Q: An exposed aspartate sits on a strand of this target, a tail protein from metagenomes, and a nanobody loop gathers around it. How do the two starting sequences meet?

Target: MARVTRTITSDAFTDPVKLSGYFNLSISGTWTGTITVQRSFDLGDTWHDVDTFTANTEEYGLEPEHTNAVYYRIGAKSSAFTGGSCNLRLSN

Starting nanobody: QVQLVETGGGLVQAGGSLRLSCATSGFTYSNALNGWYRQAPGKERELVASIYYYGGEIYADSVKGRFTISRDNAKNTISLEMNSLKPDDTAVYYCNIRDSLFPDSSNWGQGTQVTVSS

Co-folded model of the target and the binder:
């Protein structure tokens, strides 16, 4: 089972986590800005946006690839976090 | 611009070990991606290992179980412990530090040669 968390007060991402199949995400806290979920197909070398959120969220996702490693991270891109403290989790 | 200096390369017999080190300066760890890459002659540079803010580590499949990345924040160094070396590991090894928020912010060292003889 895989899990990463981070509480951010500025632009930052969680450490990456390898995910496959169904997974959960959690965004909580008192904050403003835009949170972005990203994934990587090259072991974390480059990252691609998957989804964005502007409010607290409890959701799930699905990574259909199960042959090659796919890594995910969640956080705020440059200039995207505008205030507060935000708790981030990706897990399965 | 961050200056990166790789050390610890050399000639080693297959099955041997080496420890590479990279001195870093002035870079914050809150969003830093710290990684080791390698480039063999005639091949593209490839990621070997990386270490992240909370200590998460990623390894290329070809080195997993044989190489270990580590970070010493007090000494501002990142290291790559290479065990069970194979001739296919022969390459110039580069340390790379970048802000994960700014993909174009890559900083590369001059590289250190690792040669594994059979």

A: The structures and binding outcomes here are all computational estimates, and none has been measured. Numbering runs sequentially along each chain, not by an antibody scheme. The aspartate is target D15, hydrogen-bonded by the backbone of binder residues 53 to 56 in CDR2. CDR1 lies by target R6, the framework meets target L43 and D45, and CDR3 reaches target K77 and S78.

Q: What does N31P/S50G/Y54Q do to the binder?

A: N31 hydrogen-bonds to the target's D11 backbone, S50 grazes target L43, and Y54 rests against target R6 and D15. The variant is predicted to be severely damaging. It has no reliable bound model, so the cause is unclear.

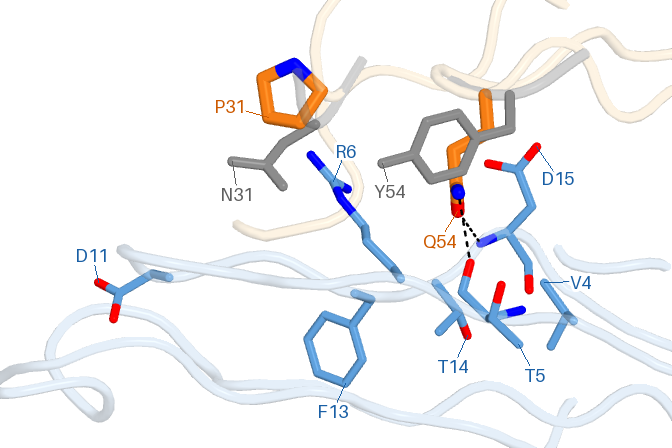
Y54Q and N31P near target R6, D11 and D15, with old side chains gray, new ones orange and target residues blue. In every panel, a dashed line is a polar contact in that particular model; the discussion ignores those that don't recur across predictions.

Q: What about Y54E alone?

A: Replacing the ring that lies on target R6 and D15 is predicted to be advantageous, and this becomes the parent sequence. E54 keeps the backbone bond to D15. Its charge may suit nearby R6, although no salt bridge appears in this model.

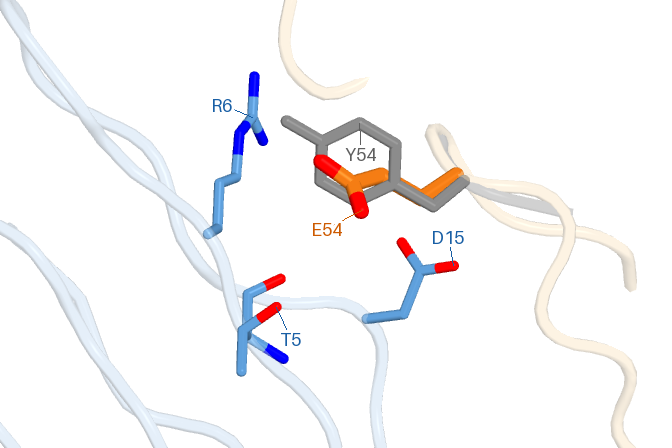
Y54E beside target T5, R6 and D15.

Q: How does N31L/Y53G/F102G compare?

A: N31 now hydrogen-bonds to target R6 and the backbone of D11 and F13, while Y53 leans on target R6 and F102 on target S78. The change is predicted to destabilize the complex. L31 and G102 make no lasting contact and G53 only brushes target D15, so any of these losses could contribute.

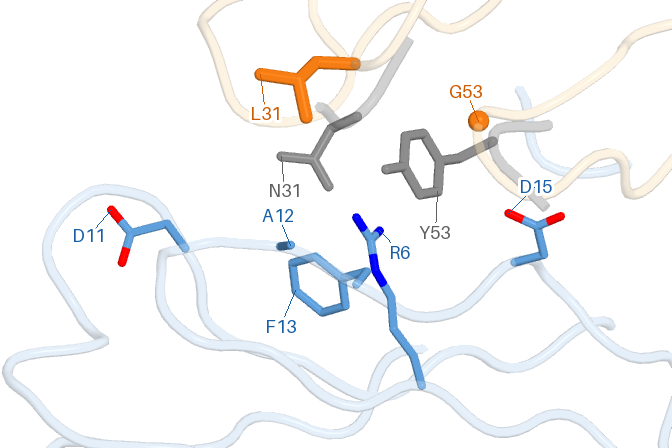
N31L and Y53G with target R6, D11, F13 and D15.

Q: And N31I/Y52K/I58N?

A: Besides polar N31, this replaces Y52, lying on target D15 and P16, and I58, nestled among target P16, L43 and Y71. It is predicted to be highly damaging. No dependable arrangement emerges, but lost hydrophobic cover over P16 is one possible cause.

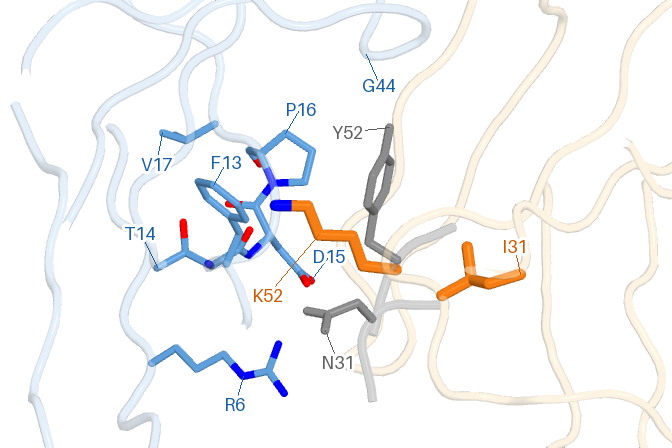
N31I and Y52K laid onto the earlier pose, near target R6, D15 and P16.

Q: What happens with just N31A?

A: Removing the amide that bonds to target R6, D11 and F13 is predicted to be damaging. A31 has no steady partner, and binder S30 loses its backbone bond to R6. This suggests that polar contacts at position 31 matter in themselves.

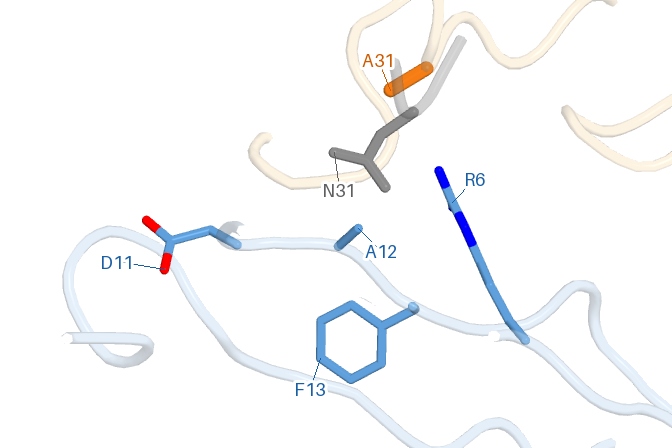
N31A with target R6, D11, A12 and F13.

Q: What of S30Y/E54K/S100Y?

A: These residues make backbone hydrogen bonds with target R6, D15 and R73, respectively. The variant is predicted to destabilize the complex greatly, and its placement is uncertain. Lysine might repel R6, or the tyrosines might crowd the interface.

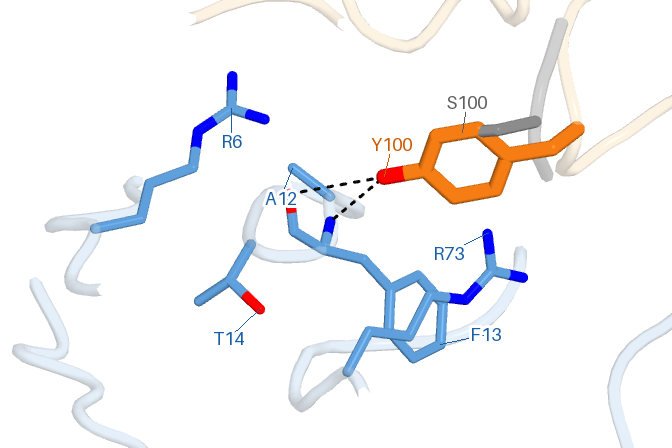
S100Y near target A12, F13 and R73.

Q: And Y52R/G55H/L101H?

A: Y52 and G55 engage target D15, and L101 touches target D11, F13 and K77. The set is predicted to be very damaging, with no trustworthy structure to show why.

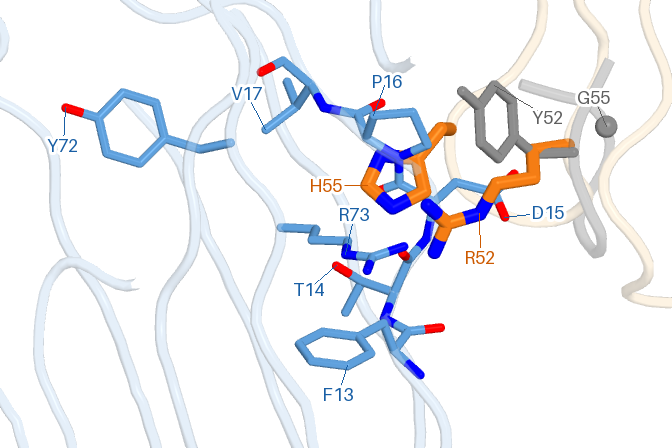
Y52R and G55H laid onto the earlier pose, near target D15, P16 and R73.

Q: How does N31D/Y53S/S100A fare?

A: N31 and Y53 both contact target R6, and S100 has a backbone bond to target R73. This is predicted to stabilize the complex, and all three substitutions join Y54E in the parent sequence. D31 forms a salt bridge with R6, S53 hydrogen-bonds to it, and A100 keeps the R73 bond. A polar, acidic setting plausibly suits the arginine, though no substitution can take sole credit.

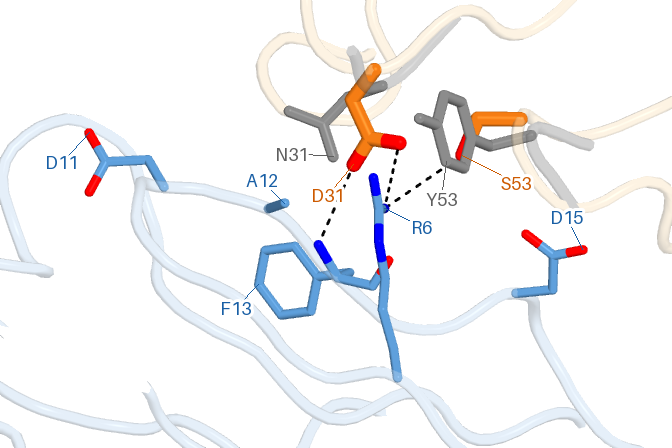
N31D and Y53S with target R6, F13 and D15.

Q: What does G56T do?

A: G56 bonds to target D15 through its backbone. Threonine here is predicted to be damaging. It adds a hydrogen bond to D15 and touches target P16, but binder S53 and E54 lose contact with target R6, and D31 loses its bond to target F13. Those losses may outweigh the local gain.

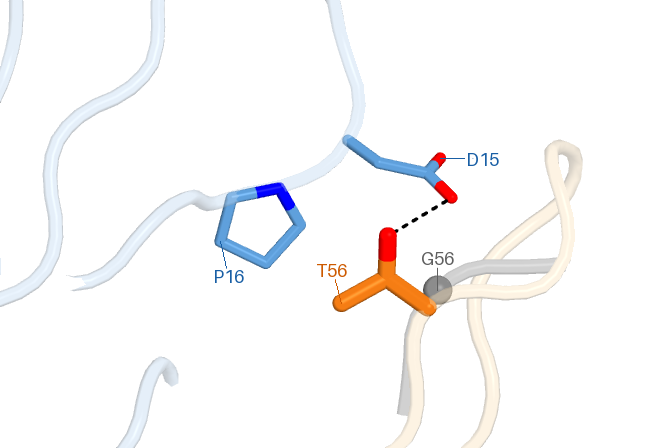
G56T beside target D15 and P16.

Q: And L33I/G56T/L101A?

A: L33 has no steady contact, G56 holds target D15, and L101 lies across target D11, A12, F13 and K77. The combination is predicted to be strongly advantageous and becomes the parent sequence. I33 skims target R73, T56 again engages D15 and P16, and A101 gains a backbone-to-backbone bond with target S78. Binder R98 trades its salt bridge with target D45 for a bond to that residue's backbone. A smaller side chain may let CDR3 settle closer, but since G56T alone is unfavorable, the gain could come from either companion or from their interplay.

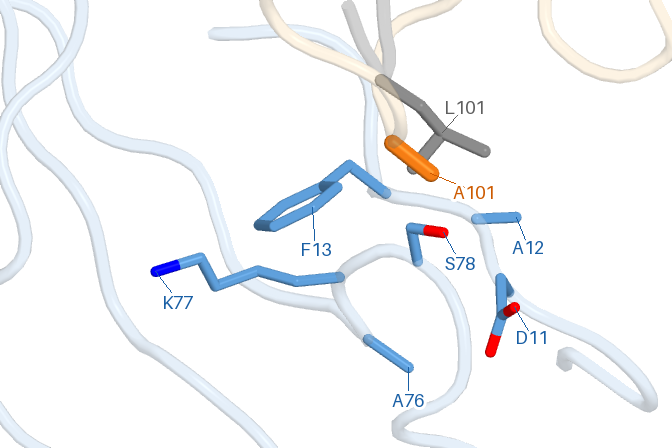
L101A among target D11, F13, K77 and S78.

Q: What about D31E/Y52I/T56V?

A: D31 pairs with target R6, while Y52 and T56 cover target D15 and P16. The variant is predicted to destabilize the complex sharply. With no credible bound model, the longer acid, missing ring and lost threonine hydroxyl all remain suspects.

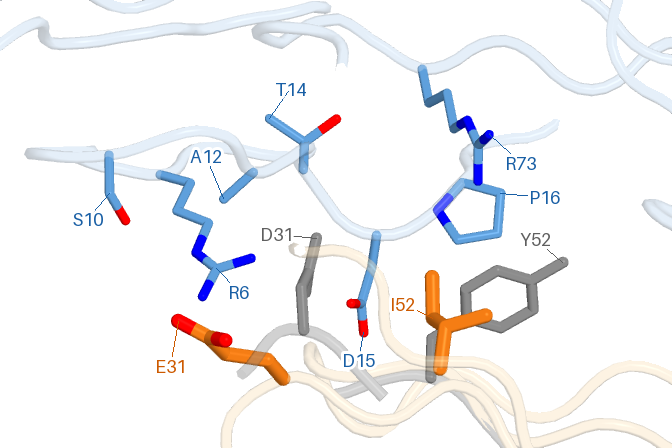
Y52I and D31E laid onto the earlier pose, near target R6, D15 and P16.

Q: And Y52R/I58V/A101T?

A: Y52 and I58 share target P16, and A101 bonds to target S78. This is predicted to be severely damaging. The binder cannot be placed reliably, so contacts offer no explanation.

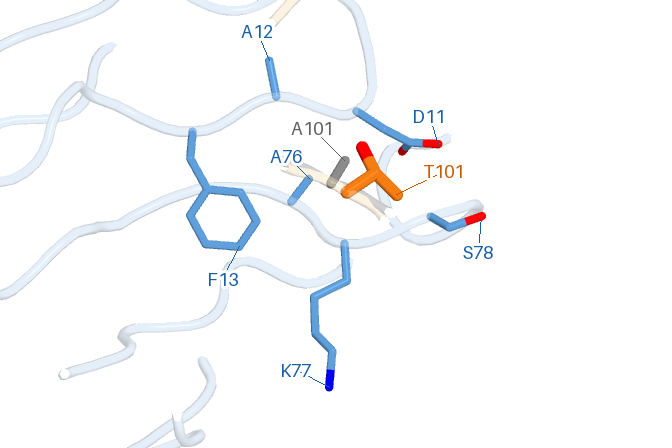
A101T laid onto the earlier pose, near target D11, K77 and S78.

Q: What comes of S53H/G55P/I58Y?

A: S53 bonds to target R6, G55 to target D15, and I58 sits against target P16, L43 and Y71. The trio is predicted to destabilize the complex greatly, leaving its geometry unresolved. Proline has no backbone NH to offer D15, which may be part of the reason.

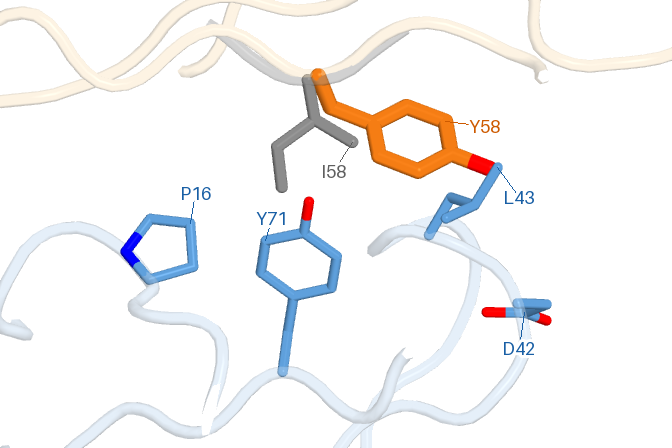
I58Y laid onto the earlier pose, near target P16, L43 and Y71.

Q: How about Y52I/G55E/A101P?

A: Y52 and G55 meet target D15, and A101 meets target D11, K77 and S78. The variant is predicted to be highly damaging and yields no convincing complex. Repulsion from D15, a constrained CDR3 or loss of the ring could each contribute.

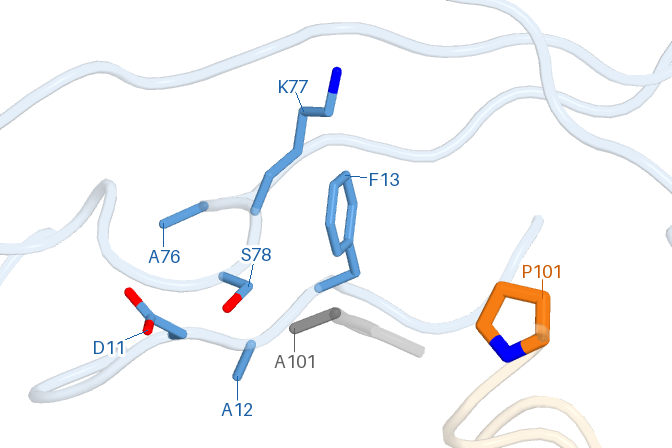
A101P laid onto the earlier pose, near target D11, K77 and S78.

Q: And D31L/I58F/Y59H?

A: D31 holds target R6, I58 covers the patch around target L43, and Y59 just reaches L43. This is predicted to be very damaging. No firm structure is available, though leucine cannot preserve the salt bridge.

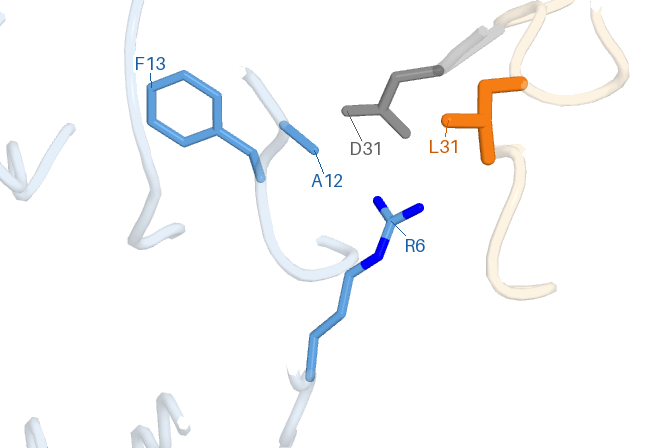
D31L laid onto the earlier pose, near target R6, A12 and F13.

Q: What does G55N do?

A: G55 makes a backbone bond to target D15. Asparagine is predicted to be tolerated, with essentially no change, so the parent sequence keeps glycine. The bond persists, presumably because it needs no particular side chain.

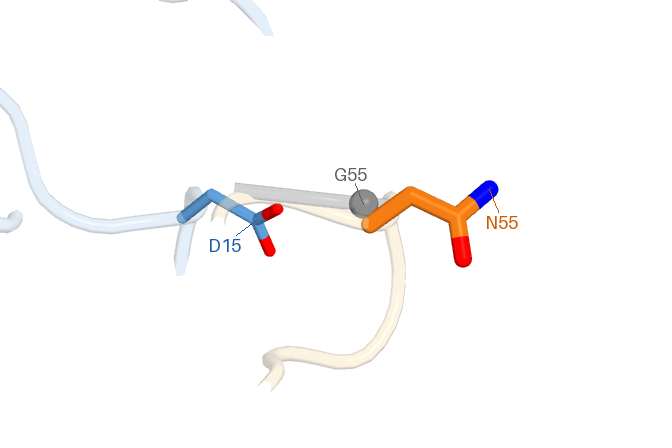
G55N beside target D15.

Q: And D31Y?

A: D31 pairs with target R6, touches A12 and bonds to the F13 backbone. Tyrosine is predicted to destabilize the complex severely. It rests against R6 and A12 but makes neither polar interaction, suggesting that bulk cannot replace them.

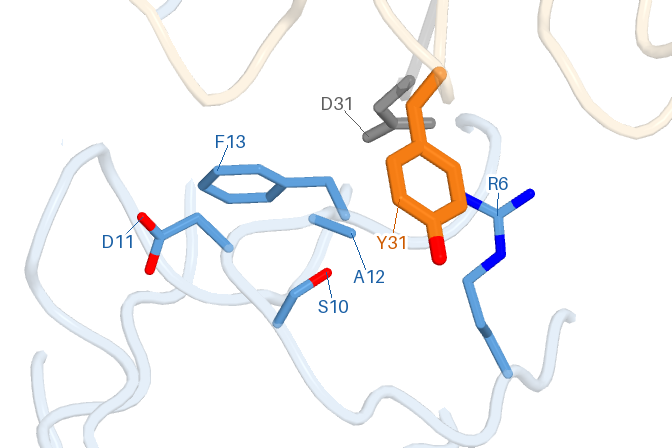
D31Y with target R6, A12 and F13.

Q: What about N34M/R98K/A101L?

A: N34 has no steady contact, R98 bonds to the backbone of target G44 and D45, and A101 to that of target S78. The variant is predicted to be damaging. M34 stays unengaged, K98 forms a salt bridge with D45, and L101 touches target F13 but loses the S78 bond. That fits a preference for alanine at 101 without isolating it.

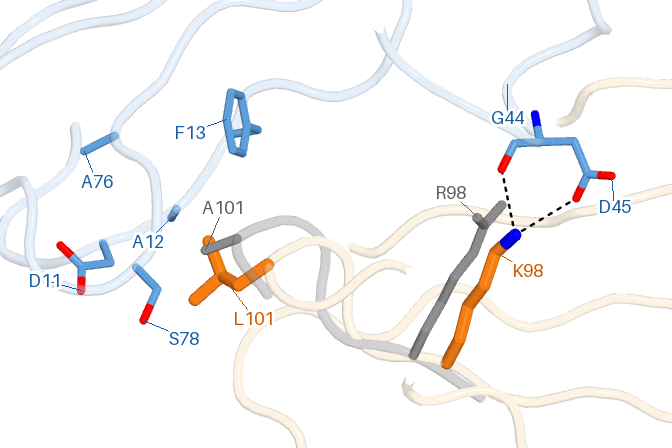
A101L and R98K with target F13, G44, D45 and S78.

Q: How does F102Y fare?

A: F102 lies against target S78. The substitution is predicted to be tolerated but neutral, and is not carried forward. Y102 makes the same contact, so the hydroxyl seems to add little.

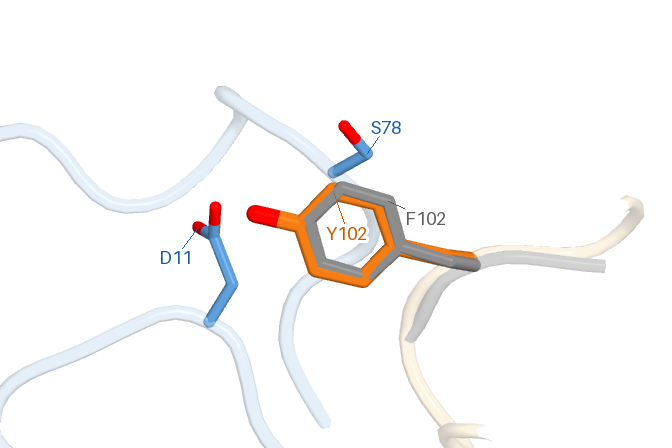
F102Y near target D11 and S78.

Q: Which design is best overall?

A: The one carrying N31D/L33I/Y53S/Y54E/G56T/S100A/L101A, which is predicted to stabilize the complex greatly relative to the start: QVQLVETGGGLVQAGGSLRLSCATSGFTYSDAINGWYRQAPGKERELVASIYSEGTEIYADSVKGRFTISRDNAKNTISLEMNSLKPDDTAVYYCNIRDAAFPDSSNWGQGTQVTVSS

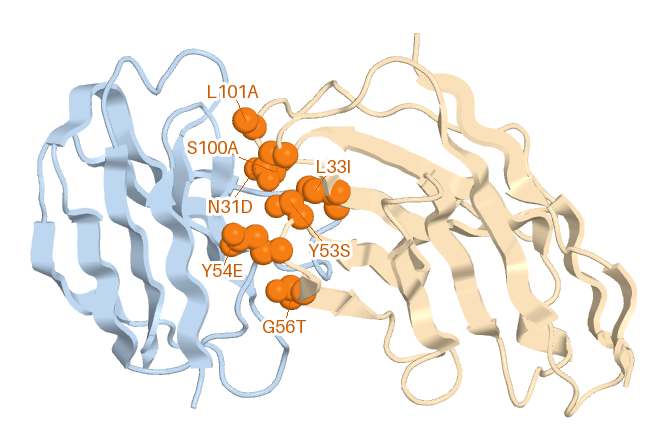
The final complex, with the target pale blue, the binder pale orange and substituted side chains as orange spheres.

Q: What does this target want from a binder?

A: The predictions favor polar and acidic partners around target R6: aspartate at binder position 31, glutamate at 54 and, on combined evidence only, serine at 53. They favor a CDR2 backbone free to bond to target D15, with glycine or asparagine at 55. Threonine at 56 is favored only alongside I33 and a small A101, whose backbone reaches target S78. Binder Y37 and R98 hold target D45, and either phenylalanine or tyrosine serves at 102.

The models also favor keeping binder Y52 and I58 over target P16, although every replacement there comes with other substitutions. The clearest thing to avoid is a nonpolar or aromatic residue at 31. More tentatively, avoid proline in the contact loops and positive charge at 52 or 54.